Engineer: A methionine on a helix of the target, a bacterial STAS/SEC14 domain-containing protein, lies among the residues our antibody Fv touches. What surrounds it?

The target sequence: MPITSHIDKAKDLTIFKVTGVLSFDIALPVVKAFYDGDPTMHVLWDLTDTTDVQFTSEEVLSIVRFKPRYEGKRDLGKTAFVAQKDVLFGLSRMFEIQSGIEEAPYPIMVFRSLYEAHQWLDES

The starting Fv, numbered sequentially along each chain: VH: EVQLVESGGGLVQPGGSLRLSCAASGFTLSNDLMHWVRQAPGKGLEWVASILARAGGTSYADSVKGRFTISADTSKNTAYLQMNSLRAEDTAVYYCAREAIVDSDIPAMVYWGQGTLVTVSS VL: DIQMTQSPSSLSASVGDRVTITCRASQSIYLRLAWYQQKPGKAPKLLIYSASTLQSGVPSRFSGSRSGTDFTLTISSLQPEDFATYYCQQASIYRNTFGQGTKVEIK

In silico complex, binder last:
């Protein structure tokens, strides 16, 4: 399974670890299941073992615009992306920026290391 | 070498229109945030508008919403600022600036043009 | 919108002085802050991004720091070429804001 999840209840955090290729068809069911269930306040997308991210511009926009359907579920919860490879980092940054333009209700940030991401997620 | 060259500034009457251009070289516009920042005579910097060039996402300062339109033509490697319903308070030097996204992890305006002067006066 | 309150508006200092300029965000921006230098008649130049990371080619006498929503630009030993106006900026496409600027004059 290319996406595995781990819940850290003490931090109210779900970690999605992606191995191999991340695409719209793989990501969307995971995002839907997260929000249809009992979502945690915070989310971390760990792309450190991800080999590629395959989204069209339209698919990126679809994911960005998906968030309003679940407004209020996470009460301004943080979403972090961790990508070490330049291409994955850049694509994650484009998602962050598009989410800001679409006035996403959740703070989103992109990091190169898990350490940096956890520092931000732990900051009150 | 990354270069940004603004053009299209000049003298215009209140209520008039101008179109500024920012010609880019040394990079592909489609992978960048392009910004317009203005500076009134003797005043500080004021962010005006931004565009994510290929995707077309835009954002505007409240002071210009509904009057100004930022756009990009990736085939010409050029960003534009269409300024309508100009007011005296729009008088400023207008800079374009580049923030790289895919090719860089610097979340800031690294490259700037030298600016173009817009004077709104009767 | 996020307000960036910068102080002082101006200062005079001698070559070799330690200069400190502060910027306060009206709400949390984490590390999304940049510092720029602008000399008369010139475009701004990036000094520091992500609150404390020095841009390539910028002298090591420049440094940035953060405490919560308070950000500081420090020049450890002021040089004659540091005569300029300095701006902080909240670095976000959808809510970009500059501080009012600090003019540094060298005696």
């Amino acid at each position: 399974m290319p996406i595995t999840s781990h819940i850290d209840k003490a931090k109210d955090l779900t970690i999605f670890k992606v191995t191999g290729v991340l695409s719209f068809d793989i990501a969307l069911p995971v995002v839907k299941a997260f929000y249809d269930g009992d979502p945690t306040m915070h989310v971390l997308w760990d792309l450190t073992d991800t080999t590629d991210v395959q989204f069209t511009s339209e698919e990126v926009l679809s994911i960005v615009r998906f968030k309003p359907r679940y407004e209020g579920k996470r009460d301004l919860g943080k979403t972090a992306f961790v990508a070490q490879k330049d291409v994955l980092f850049g694509l994650s940054r484009m998602f962050e920026i598009q989410s800001g333009i679409e006035e996403a209700p959740y703070p989103i940030m992109v990091f190169r290391s898990l350490y940096e991401a956890h520092q931000w997620l732990d900051e009150s | 070498e990354v270069q940004l060259v603004e053009s299209g500034g000049g003298l215009v009457q209140p209520g008039g229109s101008l179109r500024l251009s920012c010609a880019a070289s040394g990079f592909t516009l489609s992978n960048d945030l392009m910004h317009w920042v203005r500076q009134a005579p003797g005043k500080g910097l004021e962010w005006v508008a931004s565009i994510l060039a290929r995707a077309g996402g835009t954002s505007y300062a409240d002071s210009v919403k509904g009057r100004f339109t930022i756009s990009a033509d990736t085939s010409k490697n050029t960003a534009y600022l269409q300024m309508n319903s100009l007011r005296a308070e729009d008088t400023a030097v207008y800079y374009c600036a580049r923030e790289a996204i895919v090719d860089s992890d610097i979340p800031a305006m690294v490259y700037w043009g030298q600016g173009t002067l817009v004077t709104v006066s009767s | 919108d996020i307000q960036m309150t910068q102080s002082p508006s101006s200062l005079s200092a001698s070559v070799g002085d330690r200069v400190t300029i502060t910027c306060r965000a009206s709400q949390s921006i984490y590390l999304r802050l940049a510092w720029y230098q602008q000399k008369p008649g010139k475009a701004p130049k990036l000094l520091i991004y992500s609150a404390s990371t020095l841009q390539s080619g910028v002298p090591s006498r420049f440094s940035g720091s953060r405490s919560g929503t308070d950000f500081t630009l420090t020049i450890s030993s002021l040089q004659p070429e540091d005569f300029a106006t300095y701006y902080c900026q909240q670095a976000s496409i959808y809510r970009n804001t500059f501080g009012q600027g600090t003019k540094v004059e060298i005696k």

Analyst: Every structure and outcome here is a computed prediction, not a laboratory measurement. That methionine, the target's Met94, forms a hydrophobic patch with Ile97, covered by heavy-chain Leu33, Leu52 and Ile101. Around it, heavy-chain Glu99 and Asp105 form salt bridges with the target's Arg93 and Arg112, and light-chain Arg32 and Arg66 with its Glu96 and Glu123. The best design so far is always our baseline.

Engineer: Do light-chain Tyr30Gly and Arg32His leave binding unchanged?

Analyst: No, predicted binding drops sharply. In CDR-L1, Tyr30 rests on the target's Met109, Trp120 and Glu123, while Arg32 pairs with Glu96 and touches Met109. The variant has no reliable placement. Glycine removes the ring and histidine is shorter and mostly neutral, so either could be responsible.

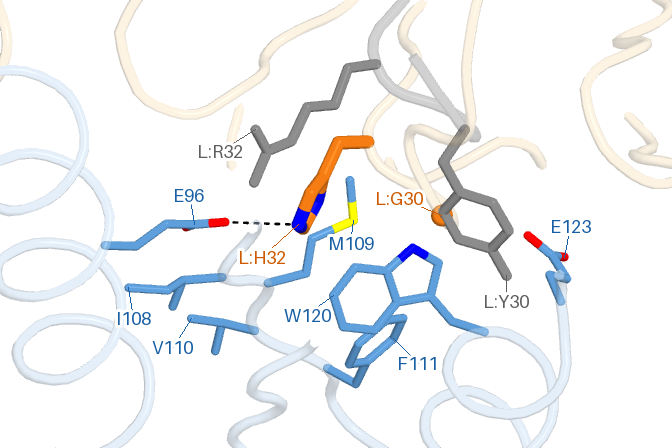
Light-chain Tyr30Gly and Arg32His near Glu96, Met109 and Trp120, with old side chains gray, new ones orange and target residues blue. These views use one predicted model apiece and draw its polar contacts as dashes; the text goes by what most predictions agree on, which may be fewer bonds.

Engineer: What is the net effect of heavy-chain Pro107Phe with light-chain Arg32Glu?

Analyst: A large predicted loss. Pro107, in CDR-H3, only grazes the target's Arg93, while Glu32 would put an acid where a base pairs with its Glu96. Repulsion is plausible, but the new complex is too uncertain to show it.

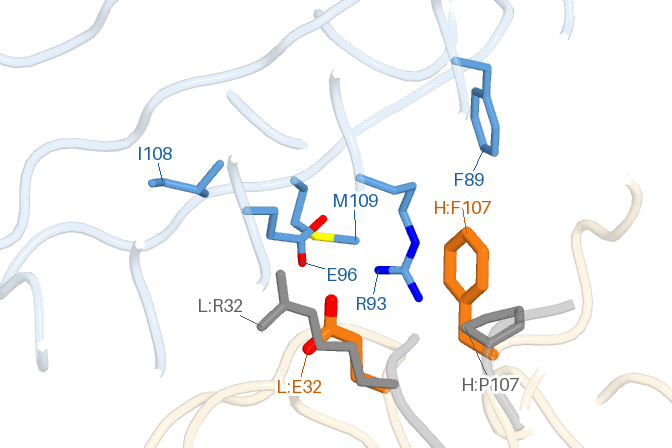
Heavy-chain Pro107Phe and light-chain Arg32Glu near the target's Arg93 and Glu96.

Engineer: Are heavy-chain Ile101Tyr and Asp105Asn, with light-chain Tyr30Ser, expected to enhance or reduce affinity?

Analyst: They are expected to reduce it greatly. Ile101 lies against the target's Arg93, Met94 and Ile97, where tyrosine may be too bulky. Asn105 lacks the charge to pair with its Arg112, and Ser30 lacks the ring. With no dependable complex, these costs cannot be separated.

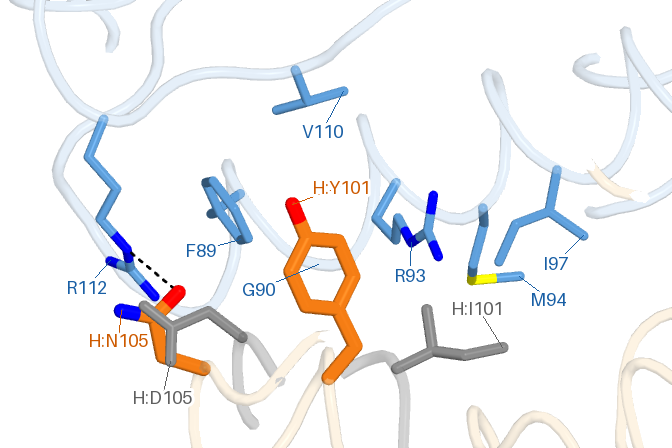
Heavy-chain Ile101Tyr and Asp105Asn near the target's Met94, Ile97 and Arg112.

Engineer: Are heavy-chain Gly57Thr and Ile101Leu, with light-chain Tyr30Met, likely to reinforce the interaction?

Analyst: No, they are predicted to undermine it badly, leaving no trustworthy arrangement. Gly57, in CDR-H2, skims the target's Gln98 and Ile101, perhaps with little room for a side chain. Leu101 and Met30 keep hydrophobic character but alter shape, which may also matter.

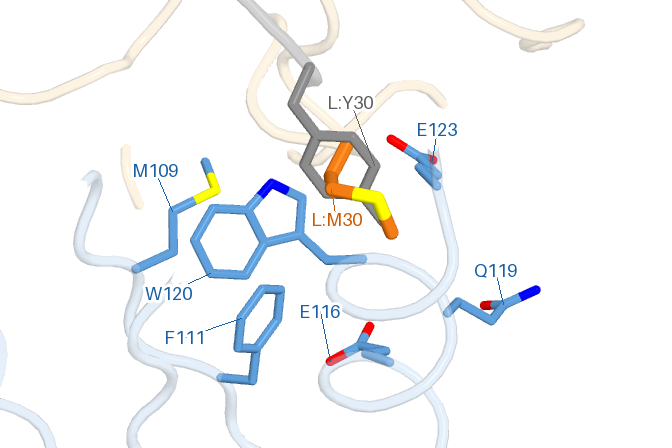
Light-chain Tyr30Met near the target's Met109, Trp120 and Glu123.

Engineer: Were the binder to carry light-chain Tyr30Phe and Arg32Tyr, how would it fare?

Analyst: Likely far worse, with the modelled placement again uncertain. Phe30 keeps the ring that meets the target's Trp120 but drops the hydroxyl, and Tyr32 cannot form a salt bridge with its Glu96. Aromatic character alone seems insufficient here. The starting design remains the baseline.

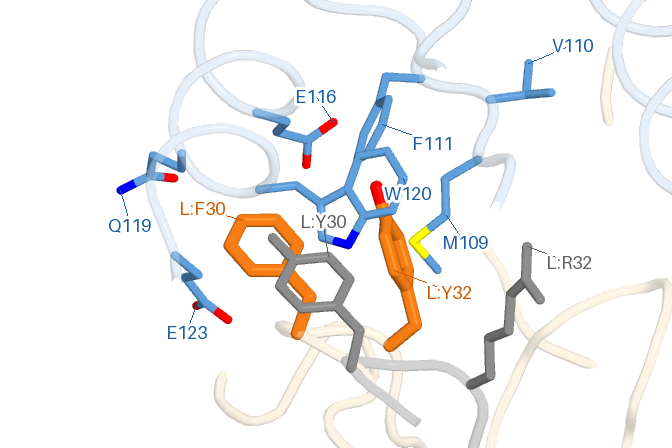
Light-chain Tyr30Phe and Arg32Tyr near the target's Met109, Phe111 and Trp120.

Engineer: Do heavy-chain Val102Phe and Pro107Ile leave binding unchanged?

Analyst: No, predicted binding rises greatly, and both are carried forward. In CDR-H3, Val102 reaches only the target's Gly90, whereas Phe102 also covers Val87, Leu91 and Met94. A glycine leaves open space on a helix, which a ring can plausibly fill. Ile107 now leans on the target's Arg93, and heavy-chain Arg54 gains contact with Met94. Either change, or both, may drive the gain.

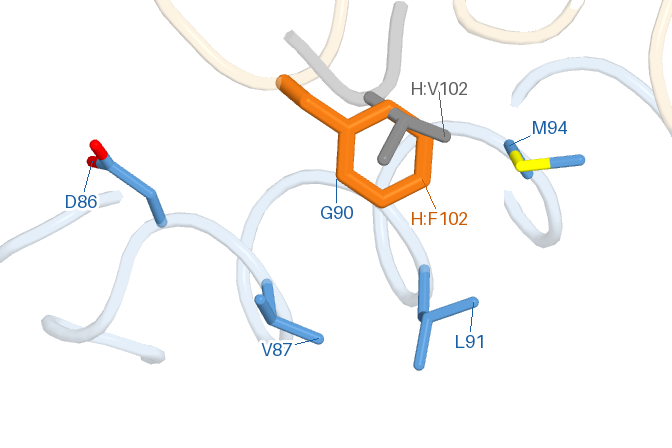
Heavy-chain Val102Phe near the target's Val87, Gly90, Leu91 and Met94.

Engineer: What is the net effect of heavy-chain Gly57Tyr, Ile101Tyr and Ile107Leu?

Analyst: A large predicted loss, with no credible complex. The baseline's Ile101 fits against the target's Gly90, Met94 and Ile97, and its Ile107 against Arg93. Tyrosines at 57 and 101 may crowd the helix, though Leu107 cannot be cleared.

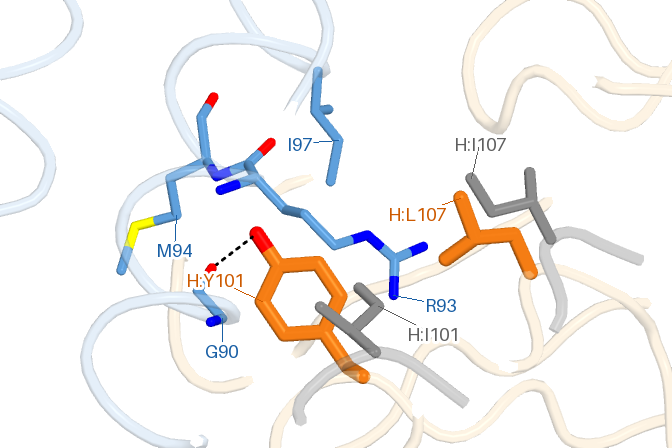
Heavy-chain Ile101Tyr and Ile107Leu near the target's Arg93, Met94 and Ile97.

Engineer: Should heavy-chain Ile107Asp with light-chain Ile29Leu enhance or reduce affinity?

Analyst: It is expected to reduce it. An acid might seem suited to the target's Arg93, but Asp107 hardly reaches it, suggesting that isoleucine's nonpolar contact is more useful. In the light chain, Leu29 loses a faint touch on the target's Met109 and Tyr30 leaves Phe111, although Ile93 gains contact with Ile97.

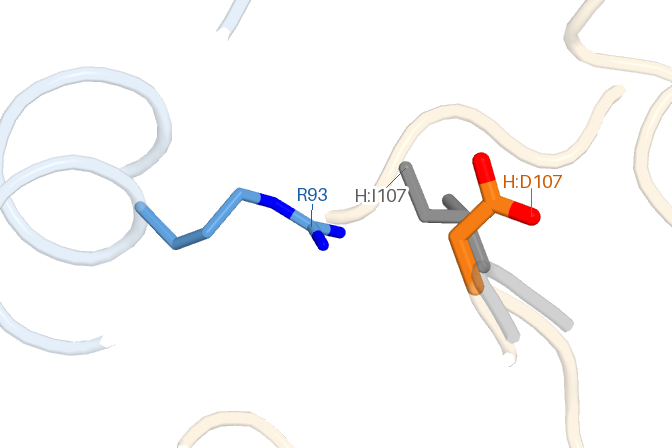
Heavy-chain Ile107Asp beside the target's Arg93.

Engineer: Are heavy-chain Arg54Ile and Ile107Phe likely to reinforce the interaction?

Analyst: No, it is predicted to stay about as it is, so the baseline holds. Ile54, in CDR-H2, keeps the contact with the target's Met94 and adds a backbone hydrogen bond to Ser57. Phe107 keeps Arg93 and adds Phe89. Both positions may tolerate other large side chains, unless the effects cancel.

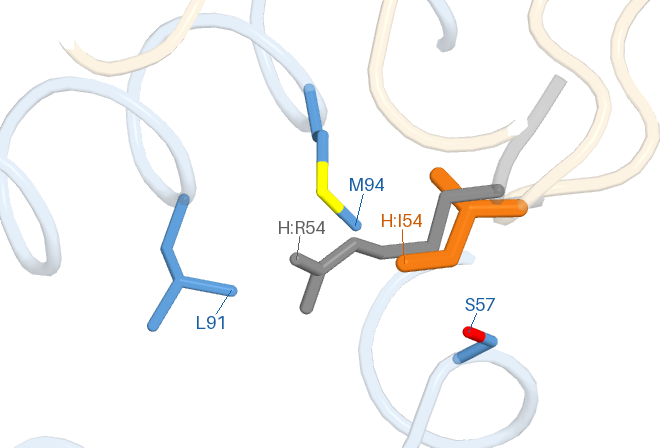
Heavy-chain Arg54Ile near the target's Ser57, Leu91 and Met94.

Engineer: With heavy-chain Ala55Leu and Asp103Gly, plus light-chain Ala91Ser, how would the binder fare?

Analyst: Likely better, by prediction, and all three join the baseline. Ala55 only brushes the target's Gln98, whereas Leu55 extends over Ser57, Val60, Met94 and Gln98. Heavy-chain Gly57 also gains a backbone hydrogen bond to Gln98. Gly103 just grazes the target's Asp86, where removing an acid could ease repulsion, and Ser91 makes no lasting contact. The leucine's wider coverage is an attractive explanation, but it is not isolated.

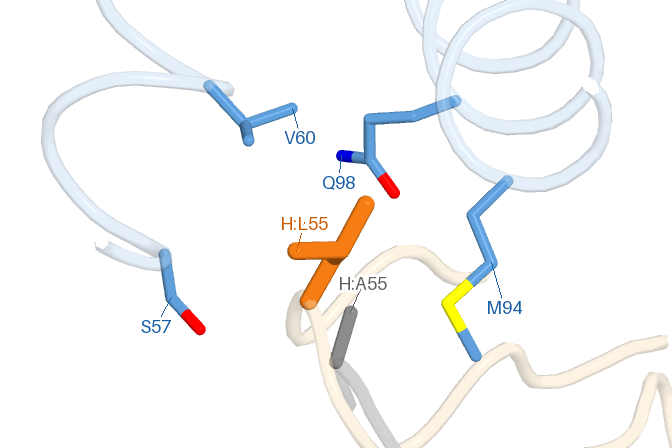
Heavy-chain Ala55Leu near the target's Ser57, Val60, Met94 and Gln98.

Engineer: Do heavy-chain Leu33Arg and Gly57Trp, with light-chain Arg32Lys, leave binding unchanged?

Analyst: No, predicted binding falls steeply, and the antibody sits differently. Positions 33 and 57 abandon the target's Ile97 and Gln98, and both land on Phe89. Lys32 touches its Met109 and Phe111 but loses the Glu96 salt bridge despite staying positive. Added charge and bulk against the helix may force the move.

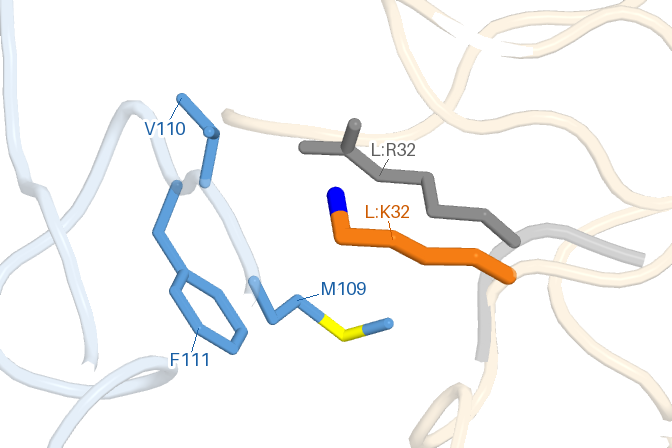
Light-chain Arg32Lys near the target's Met109 and Phe111, with the old binder laid onto the new pose.

Engineer: What is the net effect of heavy-chain Arg54Trp and Gly57Ile with light-chain Tyr94Phe?

Analyst: A large predicted loss. Trp54 keeps its hold on the target's Ser57 and Met94 and adds Thr56 and Val60. But Ile57 trades the hydrogen bond to Gln98 for contact with the target's Ile101, and heavy-chain Leu55 loses Gln98 too. In CDR-L3, Phe94 shifts from the target's Gly100 toward Ile97. New hydrophobic contacts apparently cannot make up for what is disturbed.

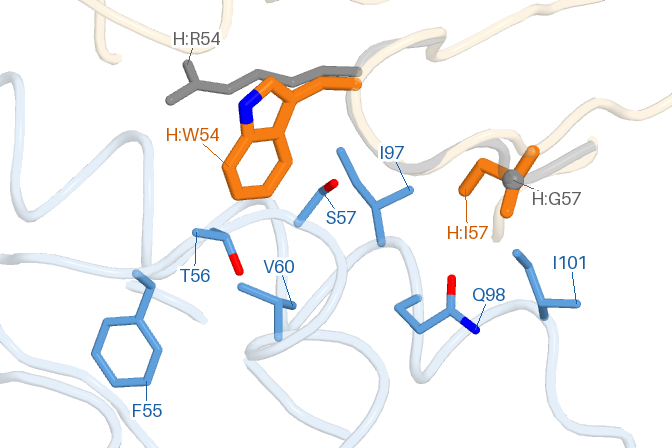
Heavy-chain Arg54Trp and Gly57Ile near the target's Ser57, Val60, Gln98 and Ile101.

Engineer: Are heavy-chain Asn31Asp and Ala100Pro expected to enhance or reduce affinity?

Analyst: They are expected to enhance it, and both are kept. The contacts do not explain why: position 31, in CDR-H1, grazes the target's Met94 before and after, and position 100 has no steady contact. Proline might stiffen CDR-H3, but that is conjecture.

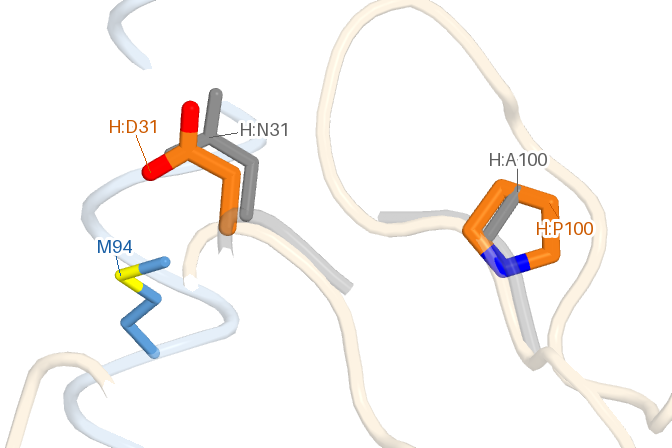
Heavy-chain Asn31Asp and Ala100Pro with the target's Met94.

Engineer: Are heavy-chain Ser30Thr and light-chain Ile29Leu likely to reinforce the interaction?

Analyst: No, the prediction leaves it about the same, and neither is kept. These conservative changes retain only glancing contact with the target's Met94 and Met109, respectively, though heavy-chain Phe102 slips off Leu91. This hints that Asp107 was the costlier partner when paired with Leu29.

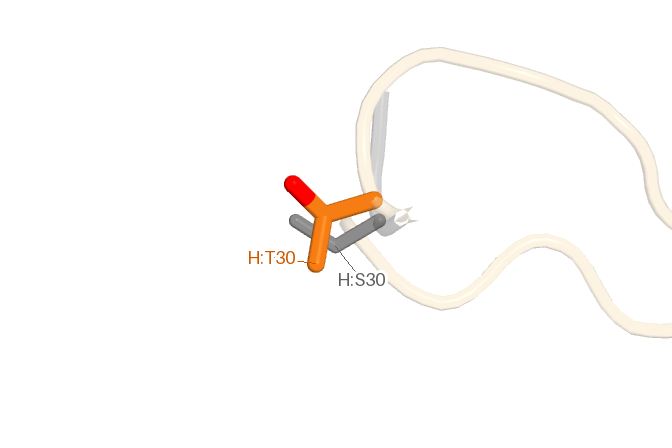
Heavy-chain Ser30Thr, with no target residue close enough to be drawn.

Engineer: Were the binder to carry heavy-chain Ser30Leu and Leu55Pro, how would it fare?

Analyst: Likely worse, as modelled. The baseline's Leu55 spans the target's Ser57, Val60, Leu61, Met94 and Gln98. Pro55 keeps all but Met94, and Leu30 loses serine's faint touch on that same residue. Less coverage of the methionine, or proline's backbone constraint, could explain the decline.

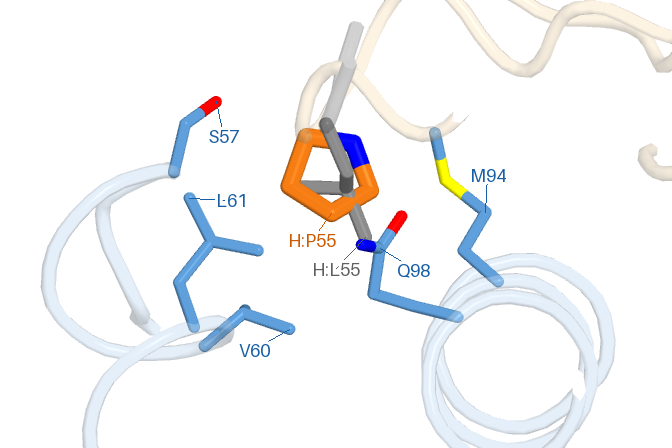
Heavy-chain Leu55Pro near the target's Val60, Leu61, Met94 and Gln98.

Engineer: Do heavy-chain Leu52Ala and light-chain Arg32Glu leave binding unchanged?

Analyst: No, predicted binding drops sharply. Ala52 scarcely reaches the target's Met94 and Ile97, which leucine covers. Glu32 still touches its Met109 and avoids arginine's like-charge approach to Arg93, but turns the Glu96 salt bridge into an acid facing an acid. Light-chain Tyr94 also loses its hydrogen bonds to Arg93 and Glu96, while light-chain Ile93 gains contact with Arg93 and Ile97. Both changes plausibly hurt.

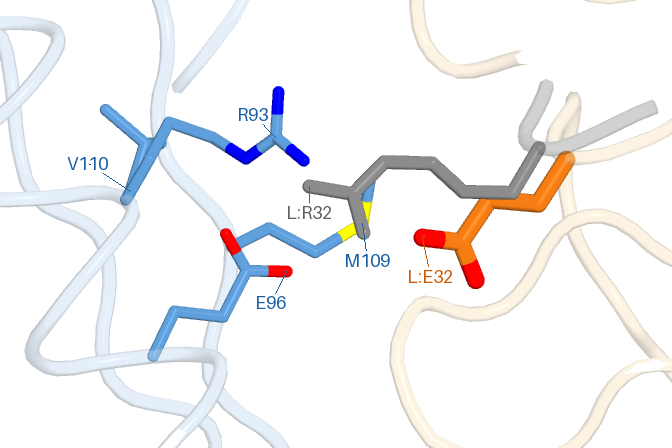
Light-chain Arg32Glu near the target's Arg93, Glu96 and Met109.

Engineer: What is the net effect of heavy-chain Asp31Phe and Leu55Ala with light-chain Ile29Phe?

Analyst: A predicted loss. Phe31 settles on the target's Met94 and Phe29 still only skims Met109, but Ala55 gives up leucine's spread for a light touch on Gln98. Heavy-chain Leu52 shifts to Gln98, both it and Arg54 leave Met94, and Gly57 loses its hydrogen bond. Leu55 probably helps seat CDR-H2.

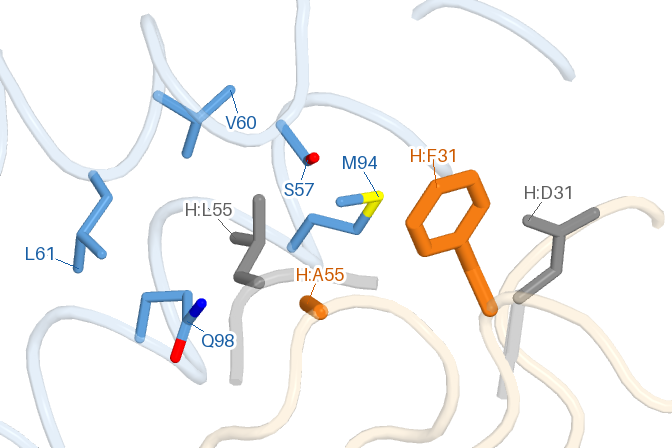
Heavy-chain Leu55Ala and Asp31Phe near the target's Val60, Met94 and Gln98.

Engineer: Which design comes out best, and what does this target want?

Analyst: The best carries heavy-chain Asn31Asp, Ala55Leu, Ala100Pro, Val102Phe, Asp103Gly and Pro107Ile, plus light-chain Ala91Ser. It is predicted to bind far better than the start, with a confidently modelled interface.

Its sequence: VH: EVQLVESGGGLVQPGGSLRLSCAASGFTLSDDLMHWVRQAPGKGLEWVASILARLGGTSYADSVKGRFTISADTSKNTAYLQMNSLRAEDTAVYYCAREPIFGSDIIAMVYWGQGTLVTVSS VL: DIQMTQSPSSLSASVGDRVTITCRASQSIYLRLAWYQQKPGKAPKLLIYSASTLQSGVPSRFSGSRSGTDFTLTISSLQPEDFATYYCQQSSIYRNTFGQGTKVEIK

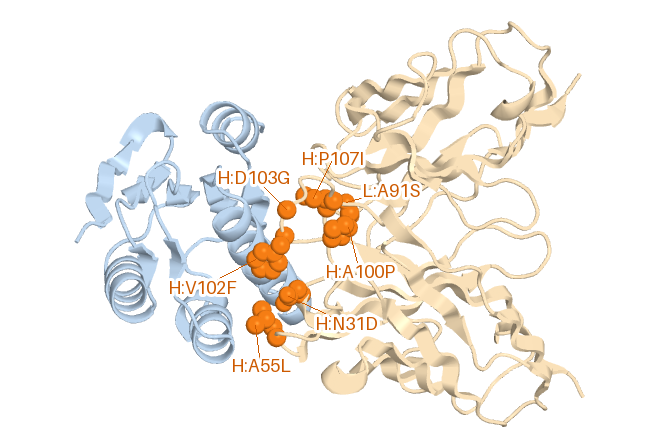
The final complex, with the target pale blue, the binder pale orange and side chains that differ from the start as orange spheres.

Analyst: The predictions favor hydrophobic cover around the target's Met94 and Ile97: heavy-chain leucines at 33, 52 and 55, isoleucine at 101 and phenylalanine at 102, over the target's Gly90. A sizeable nonpolar side chain at heavy-chain 107 suits its Arg93, and glycine at heavy-chain 57 suits its Gln98.

Around that core, they favor complementary charges: heavy-chain Glu99 and Asp105 facing the target's Arg93 and Arg112, and light-chain Arg32 and Arg66 facing its Glu96 and Glu123. Light-chain Tyr30 supplies a ring against the target's Met109, Phe111 and Trp120, and light-chain Tyr94 hydrogen-bonds to its Arg93 and Glu96.

Since the changes come in groups, the cautions are inferences. The predictions argue against replacing light-chain Tyr30 or Arg32 and, in the heavy chain, against adding a side chain at 57, reshaping Ile101, shrinking Leu52 or Leu55, or placing charge at 33 or an acid at 107.